# Editing a nanobody against C. elegans HER-1

The starting design was a nanobody modelled against a patch of helices and loops on Protein her-1 from Caenorhabditis elegans.

Target: TLTKELIKDAAEKCCTRNRQECCIEIMKFGTPIRCGYDRDPKLPGYVYKCLQNVLFAKEPKKKINLDDSVCCSVFGNDQNDSGRRCENRCKNLMTSPSIDAATRLDSIKSCSLLDNVLYKCFEKCRSLRKDGIKIEVLQFEEYCNATFIQKRTFRGV

Starting nanobody: QLQLVESGGGLVQAGGSMRLSCAASRNFNVGYIGWHRQAPGKQRELVAKILFGSITYADSVKGRFTISRDNTKNTVYLQMNSLKVEDTAVYYCAAWDLDSDKFYWGQGTQVTVSS

Computed backbone of the complex, before any changes:
Amino acid sequence: TLTKELIKDAAEKCCTRNRQECCIEIMKFGTPIRCGYDRDPKLPGYVYKCLQNVLFAKEPKKKINLDDSVCCSVFGNDQNDSGRRCENRCKNLMTSPSIDAATRLDSIKSCSLLDNVLYKCFEKCRSLRKDGIKIEVLQFEEYCNATFIQKRTFRGV
Amino acid sequence: QLQLVESGGGLVQAGGSMRLSCAASRNFNVGYIGWHRQAPGKQRELVAKILFGSITYADSVKGRFTISRDNTKNTVYLQMNSLKVEDTAVYYCAAWDLDSDKFYWGQGTQVTVSS
Repeated sequence: TLTKELIKDAAEKCCTRNRQECCIEIMKFGTPIRCGYDRDPKLPGYVYKCLQNVLFAKEPKKKINLDDSVCCSVFGNDQNDSGRRCENRCKNLMTSPSIDAATRLDSIKSCSLLDNVLYKCFEKCRSLRKDGIKIEVLQFEEYCNATFIQKRTFRGV
Repeated sequence: QLQLVESGGGLVQAGGSMRLSCAASRNFNVGYIGWHRQAPGKQRELVAKILFGSITYADSVKGRFTISRDNTKNTVYLQMNSLKVEDTAVYYCAAWDLDSDKFYWGQGTQVTVSS
């Protein structure tokens, strides 16, 4: 559990003075960065990395690379989730700087039903990114098991 | 809009037990749900939370209070045992709906612990 002192220190080091109160709140509640950084789209990524580095300096395994959030799109292929609940959950978890990696991954895993097939695809996506592969140039079927597709793909047309 | 309604508060003697409920007006994609309290003249403080399934308690209530959730009823509970006069406060439910990306607070329920 993060201490009040550590949260304050992270906000002071990583957030501009006019946004420090908001940074403290996002860390206390575990939310993504929403502190008015929308005018500079690169700035939330910098703040995310900075907060992760301060909060988890002694435990690097608790960090997640912000760019892995692109892998959450696999959950948009869940036929039983028309509201995109698991995709939205994944995106929020992967972009919340104050939540440790194990908690984030366990919650993403538990959201997907279907014998964790989509979670395995999410893990494969992250593994490919770790190996330097640009996921955006691959088709979903190239990194997600075709057996899942065959069981679930008769969507009409 | 999501509405949160607390219930179950009231007067209880020290050493006693009480259960608070927080009912949500609809099902929602929960990121955070938890209980906070505010004693007169003091700042609102965390009591217990469930953040993406991870449960955290304030040190002052560990071992005495239990947070739980019934997804079928869209309700979160706070079981309070071994109550102390220091637990006297207005208790608030708070929730983060991931799909709307908004935080919601209830109106609060008074808990008064008499000696």

Numbering is sequential along each chain, without an antibody scheme. Binder Y32, H36, L51, F103 and W105 gathered around target F29, while binder W96 lay against target T31, P32 and N92. Binder N29 in CDR1 met target R85 and R89, and binder D101 in CDR3 paired with target R34. Every structure and binding effect below came from computational prediction, and none was measured.

## Design 1: F52L

Binder F52 in CDR2 rested against target R89, L93 and I99. With leucine there, predicted affinity was higher, and this became the parent sequence. L52 touched target I99 and T103, and binder L98 gained contacts with target N92 and L93, although CDR1 lost hydrogen bonds. The smaller hydrophobic side chain may have let CDR3 settle closer.

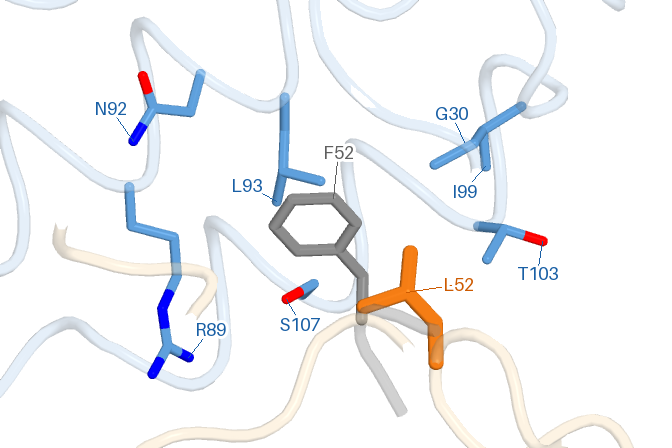
F52L, with the old side chain in gray, the new in orange, and target residues including R89, L93, I99 and T103 in blue. Throughout, dashed lines are the polar contacts of just the one model drawn; the text follows the consensus of the predictions, so the two can differ.

## Design 2: W96S

Binder W96 in CDR3 covered target loop residues G30, T31 and P32. Serine was predicted to be strongly deleterious. No reliable binding arrangement emerged, probably because so small a residue could not replace the broad indole surface.

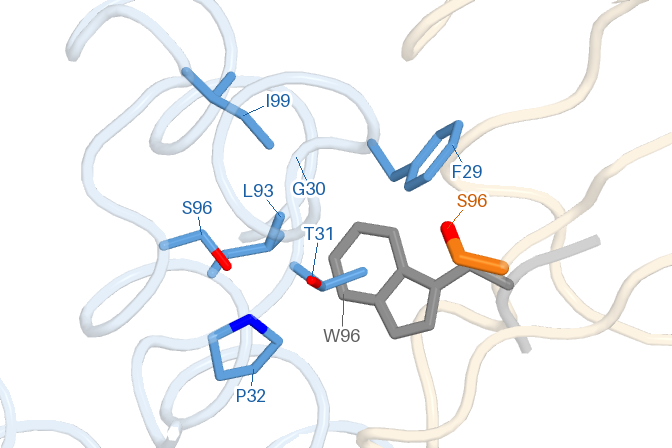
W96S beside target F29, G30, T31 and P32.

## Design 3: D99Y

In the parent sequence, binder D99 in CDR3 formed salt bridges with target R85 and R89. The tyrosine design ranked lower. Y99 leaned on target R85 and hydrogen-bonded to the backbone of G83, which apparently did not make up for the lost charge pairing.

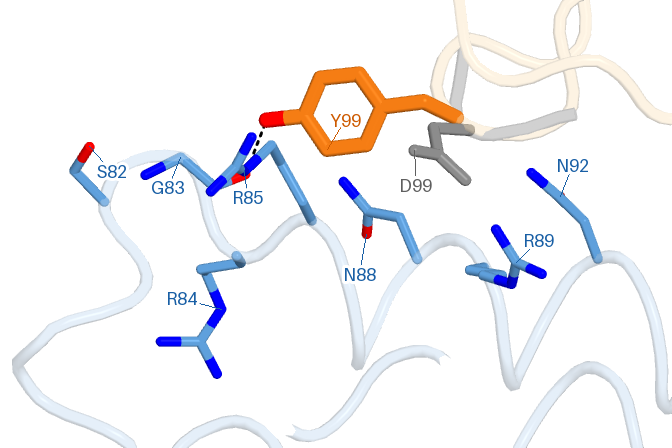
D99Y with target G83, R85, N88 and R89.

## Design 4: D101E

Binder D101 touched target P32 and N92 alongside its salt bridge to R34. Glutamate made predicted binding much weaker. The nanobody could not be placed with confidence, and since the charge was unchanged, the extra length was the likely problem.

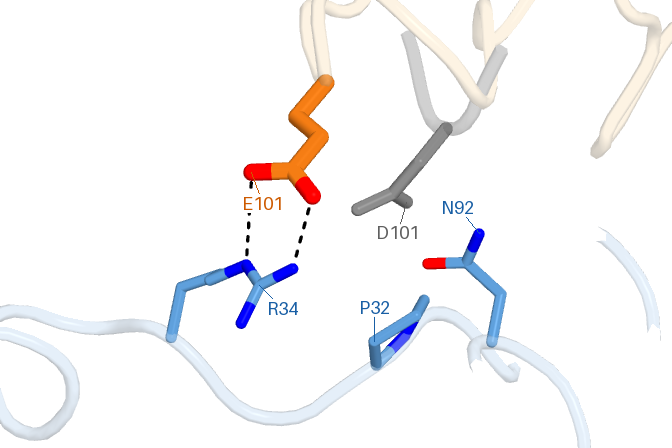
D101E near target P32, R34 and N92.

## Design 5: L52T

Binder L52 sat against target I99 and T103. Threonine was predicted to weaken binding greatly. The complex became uncertain, suggesting that a short, polar, beta-branched residue served this largely hydrophobic patch less well than leucine or phenylalanine.

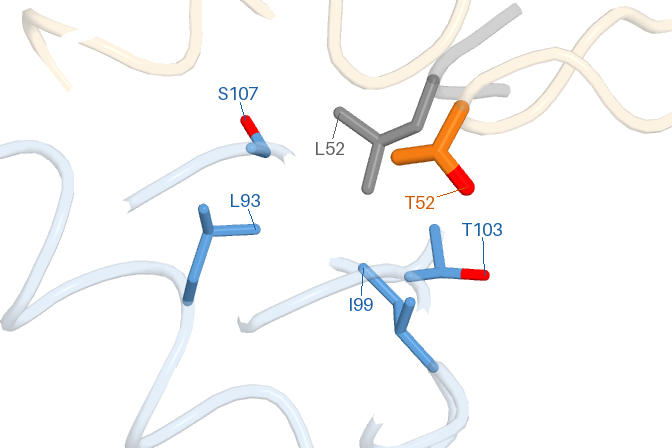
L52T with target L93, I99, T103 and S107.

## Design 6: D99E

This edit lengthened binder D99, the acid paired with target R85 and R89. Predicted affinity was far lower, with no dependable docking geometry. Charge alone seemed insufficient, but the contacts did not explain why glutamate fared worse than tyrosine.

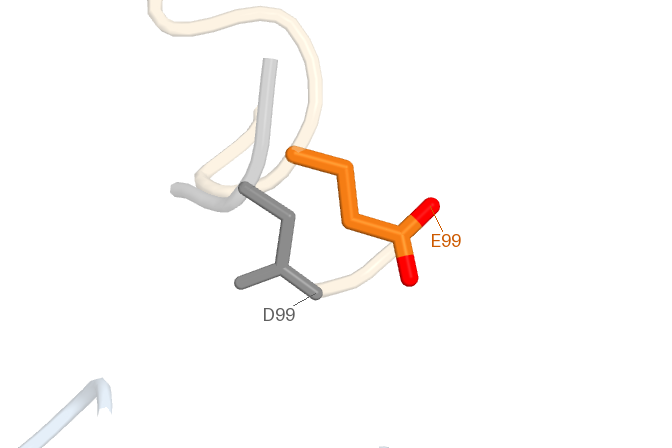
D99E, with the old binder laid onto the new pose and no target residue near enough to draw.

## Design 7: N29D

Binder N29 only grazed target R85 and R89 in the parent sequence. Aspartate was predicted to be beneficial and was carried forward. D29 formed salt bridges with both arginines, while binder D99 gave up its own and hydrogen-bonded to target N88 and N92. Adding charge with little change in shape probably let CDR1 take over the basic patch.

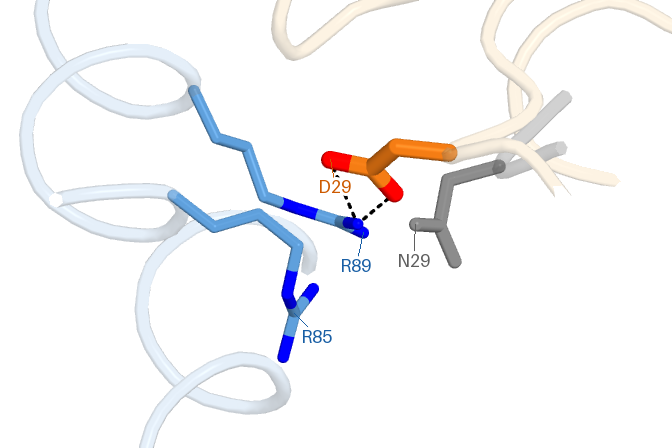
N29D beside target R85 and R89.

## Design 8: L98P

Binder L98 in CDR3 contacted target R89 and L93, and its backbone hydrogen-bonded to target N92. Predicted binding was weaker with proline. P98 kept those contacts, but among other changes, binder D99 lost its hydrogen bonds to target N88 and N92. The rigid ring may have constrained the loop unfavorably.

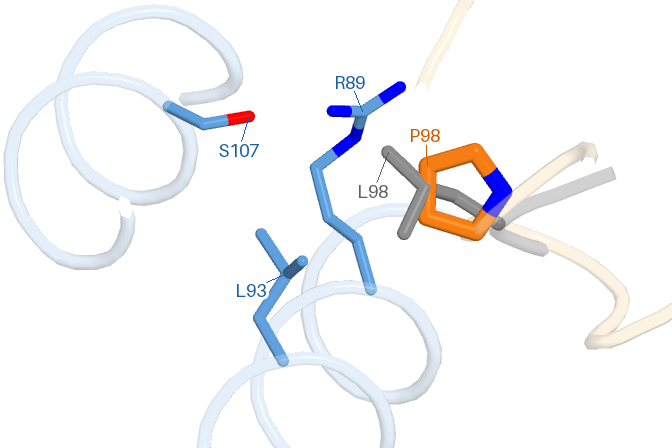
L98P with target R89, L93 and S107.

## Design 9: D99Q

Binder D99 now touched target R85 and hydrogen-bonded to N88 and, through its own backbone, N92. The glutamine design ranked slightly higher and became the parent sequence. Q99 kept the backbone bond and lay along target R85 and N88. With binder D29 supplying an acid nearby, charge at position 99 had plausibly become dispensable.

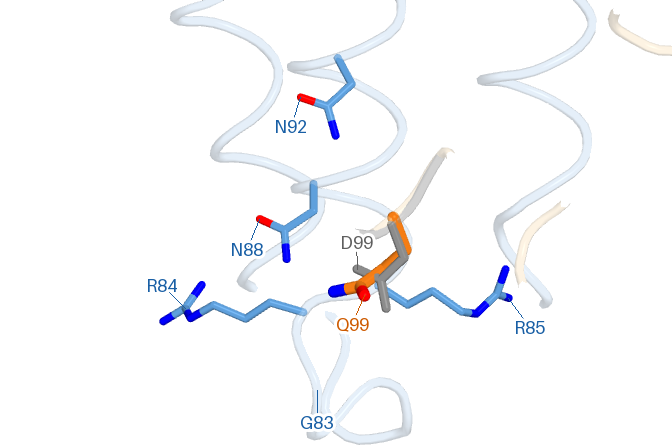
D99Q among target R85, N88 and N92.

## Design 10: W96Q

Binder W96 still lay across target G30, T31 and P32. With glutamine, predicted affinity was much lower. Q96 touched and hydrogen-bonded to target T31, but the nanobody shifted, losing contacts at target F29, R89 and I99 while picking up others. A polar contact seemed a poor substitute for the ring's packing.

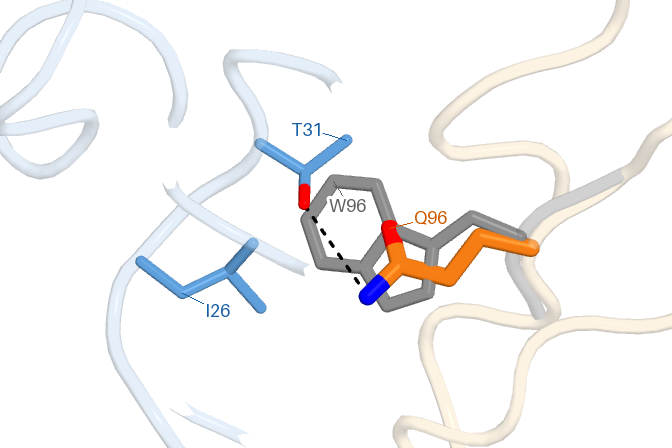
W96Q near target I26 and T31, with the old binder laid onto the new pose.

## Design 11: W96M

Methionine replaced binder W96 over the same target loop, G30 to P32. This design ranked far lower and yielded no trustworthy placement. Together with serine and glutamine, it suggested that the site needed a large, flat ring as well as hydrophobicity.

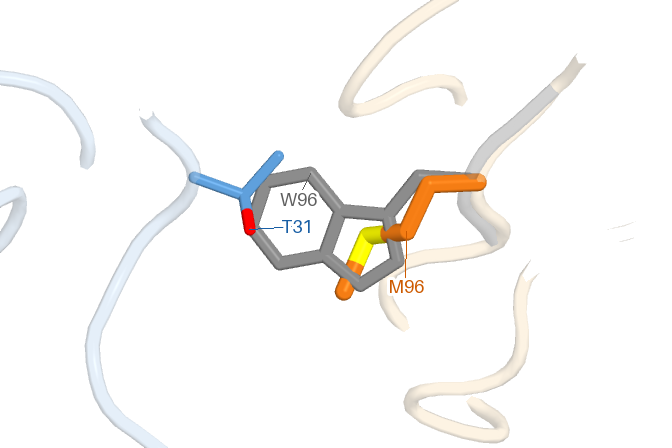
W96M and target T31, with the old binder overlaid on the new pose.

## Design 12: Q99H

Binder Q99 contacted target R85 and N88, with a backbone hydrogen bond to N92. Histidine was predicted to be roughly neutral, and glutamine stayed. H99 kept the packing but lost that bond, while binder L51 gained contact with target F29. These small changes may have offset each other.

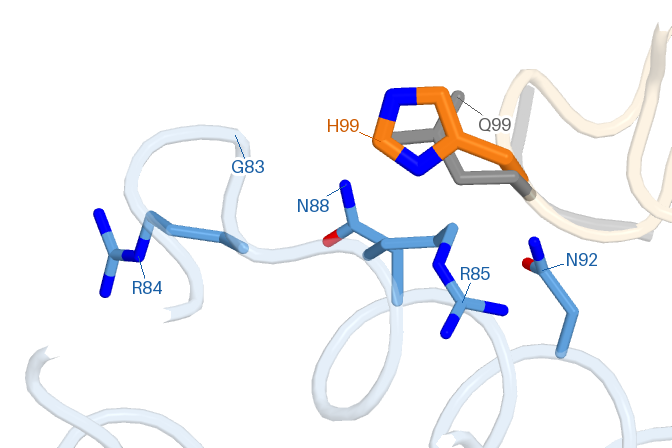
Q99H beside target R85, N88 and N92.

## Design 13: Y32W

Binder Y32 in CDR1 belonged to the cluster around target F29. Tryptophan was predicted to weaken binding. W32 still touched F29, but binder W105 no longer did, so the larger ring may have crowded out its neighbor.

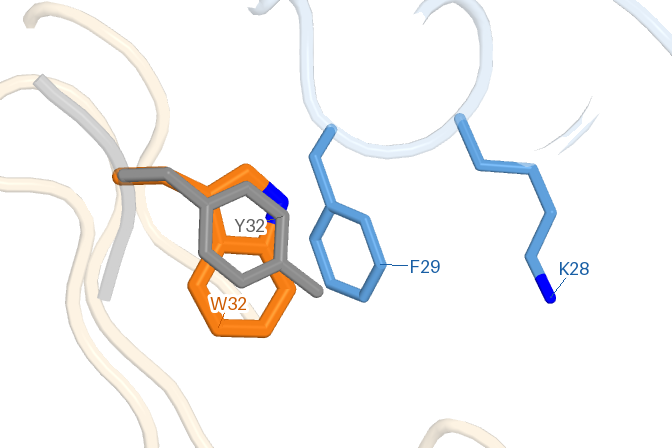
Y32W next to target K28 and F29.

## Design 14: D29N

This edit returned binder D29, then salt-bridged to target R89, to its original asparagine. Predicted binding was far weaker, and the complex was poorly defined. Earlier designs had tolerated N29 alongside D99. With Q99 in place, the reversion removed the remaining acid facing target R85 and R89, which likely explained the large drop.

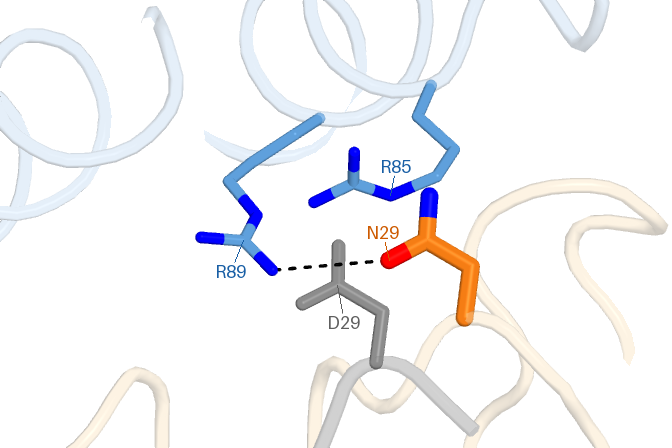
D29N with target R85 and R89.

## Design 15: D101T

Binder D101 still paired with target R34 and touched P32 and N92. Threonine left predicted affinity about unchanged, and the parent sequence was retained. T101 kept only the P32 contact, while binder W96 gained contacts with target L93 and I99. The salt bridge appeared dispensable, perhaps because packing elsewhere compensated.

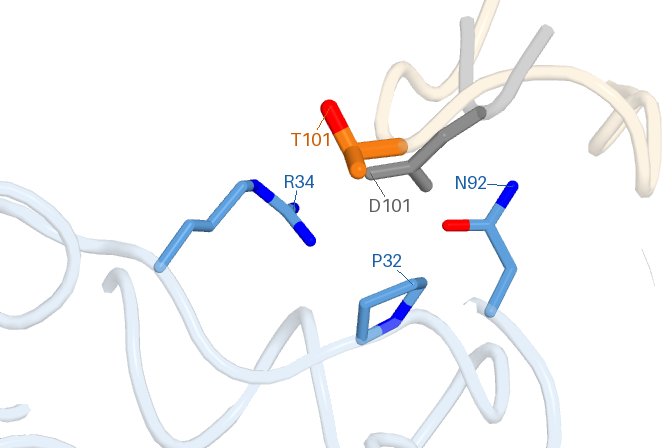
D101T beside target P32, R34 and N92.

## Design 16: D101E

Glutamate again replaced binder D101 at target P32, R34 and N92, this time in a binder carrying D29 and Q99. The edit was predicted to be strongly deleterious, leaving no convincing bound arrangement. Given that threonine was tolerated, a compact side chain probably mattered more here than charge.

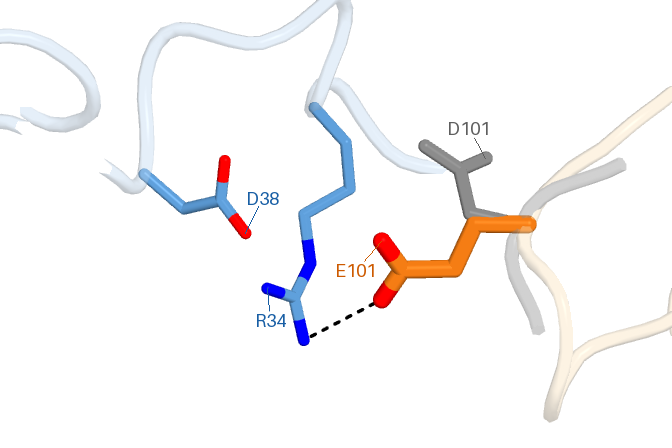
D101E near target R34 and D38, with the old binder laid onto the new pose.

## The final design and what the target wants

Design 9 was the best overall. It carried F52L, N29D and D99Q, ranked far higher than the start and had a confidently predicted interface.

Final nanobody: QLQLVESGGGLVQAGGSMRLSCAASRNFDVGYIGWHRQAPGKQRELVAKILLGSITYADSVKGRFTISRDNTKNTVYLQMNSLKVEDTAVYYCAAWDLQSDKFYWGQGTQVTVSS

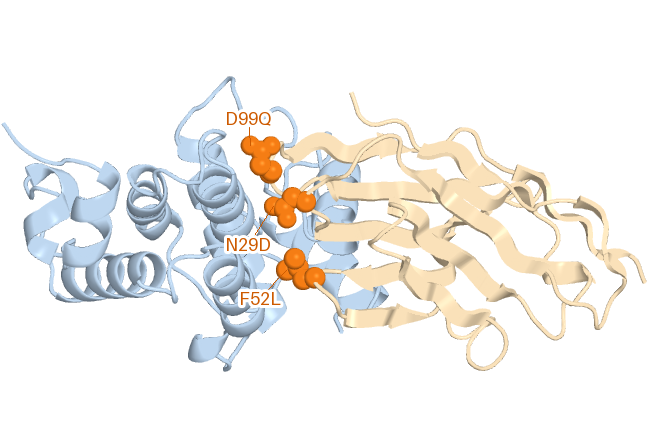
The whole final complex, with the target in pale blue, the binder in pale orange and side chains that differ from the start as orange spheres.

The predictions favored an aromatic core, with binder W96 across target G30 to P32 and binder Y32, H36, F103 and W105 around target F29. Next to it, they favored leucines at binder 52 and 98, which together covered target R89, L93, I99 and T103.

They also favored an aspartate facing target R85 and R89, best supplied at binder 29. With that in place, binder 99 could be glutamine or histidine. Binder 101 suited a short residue, either aspartate or threonine.

The binder changes to avoid, by these predictions, were replacing W96 with smaller side chains, enlarging Y32, putting threonine at 52 or proline at 98, and leaving target R85 and R89 without an acidic partner. Glutamate at 99 or 101 looked conservative on paper, yet was among the most damaging edits to predicted binding.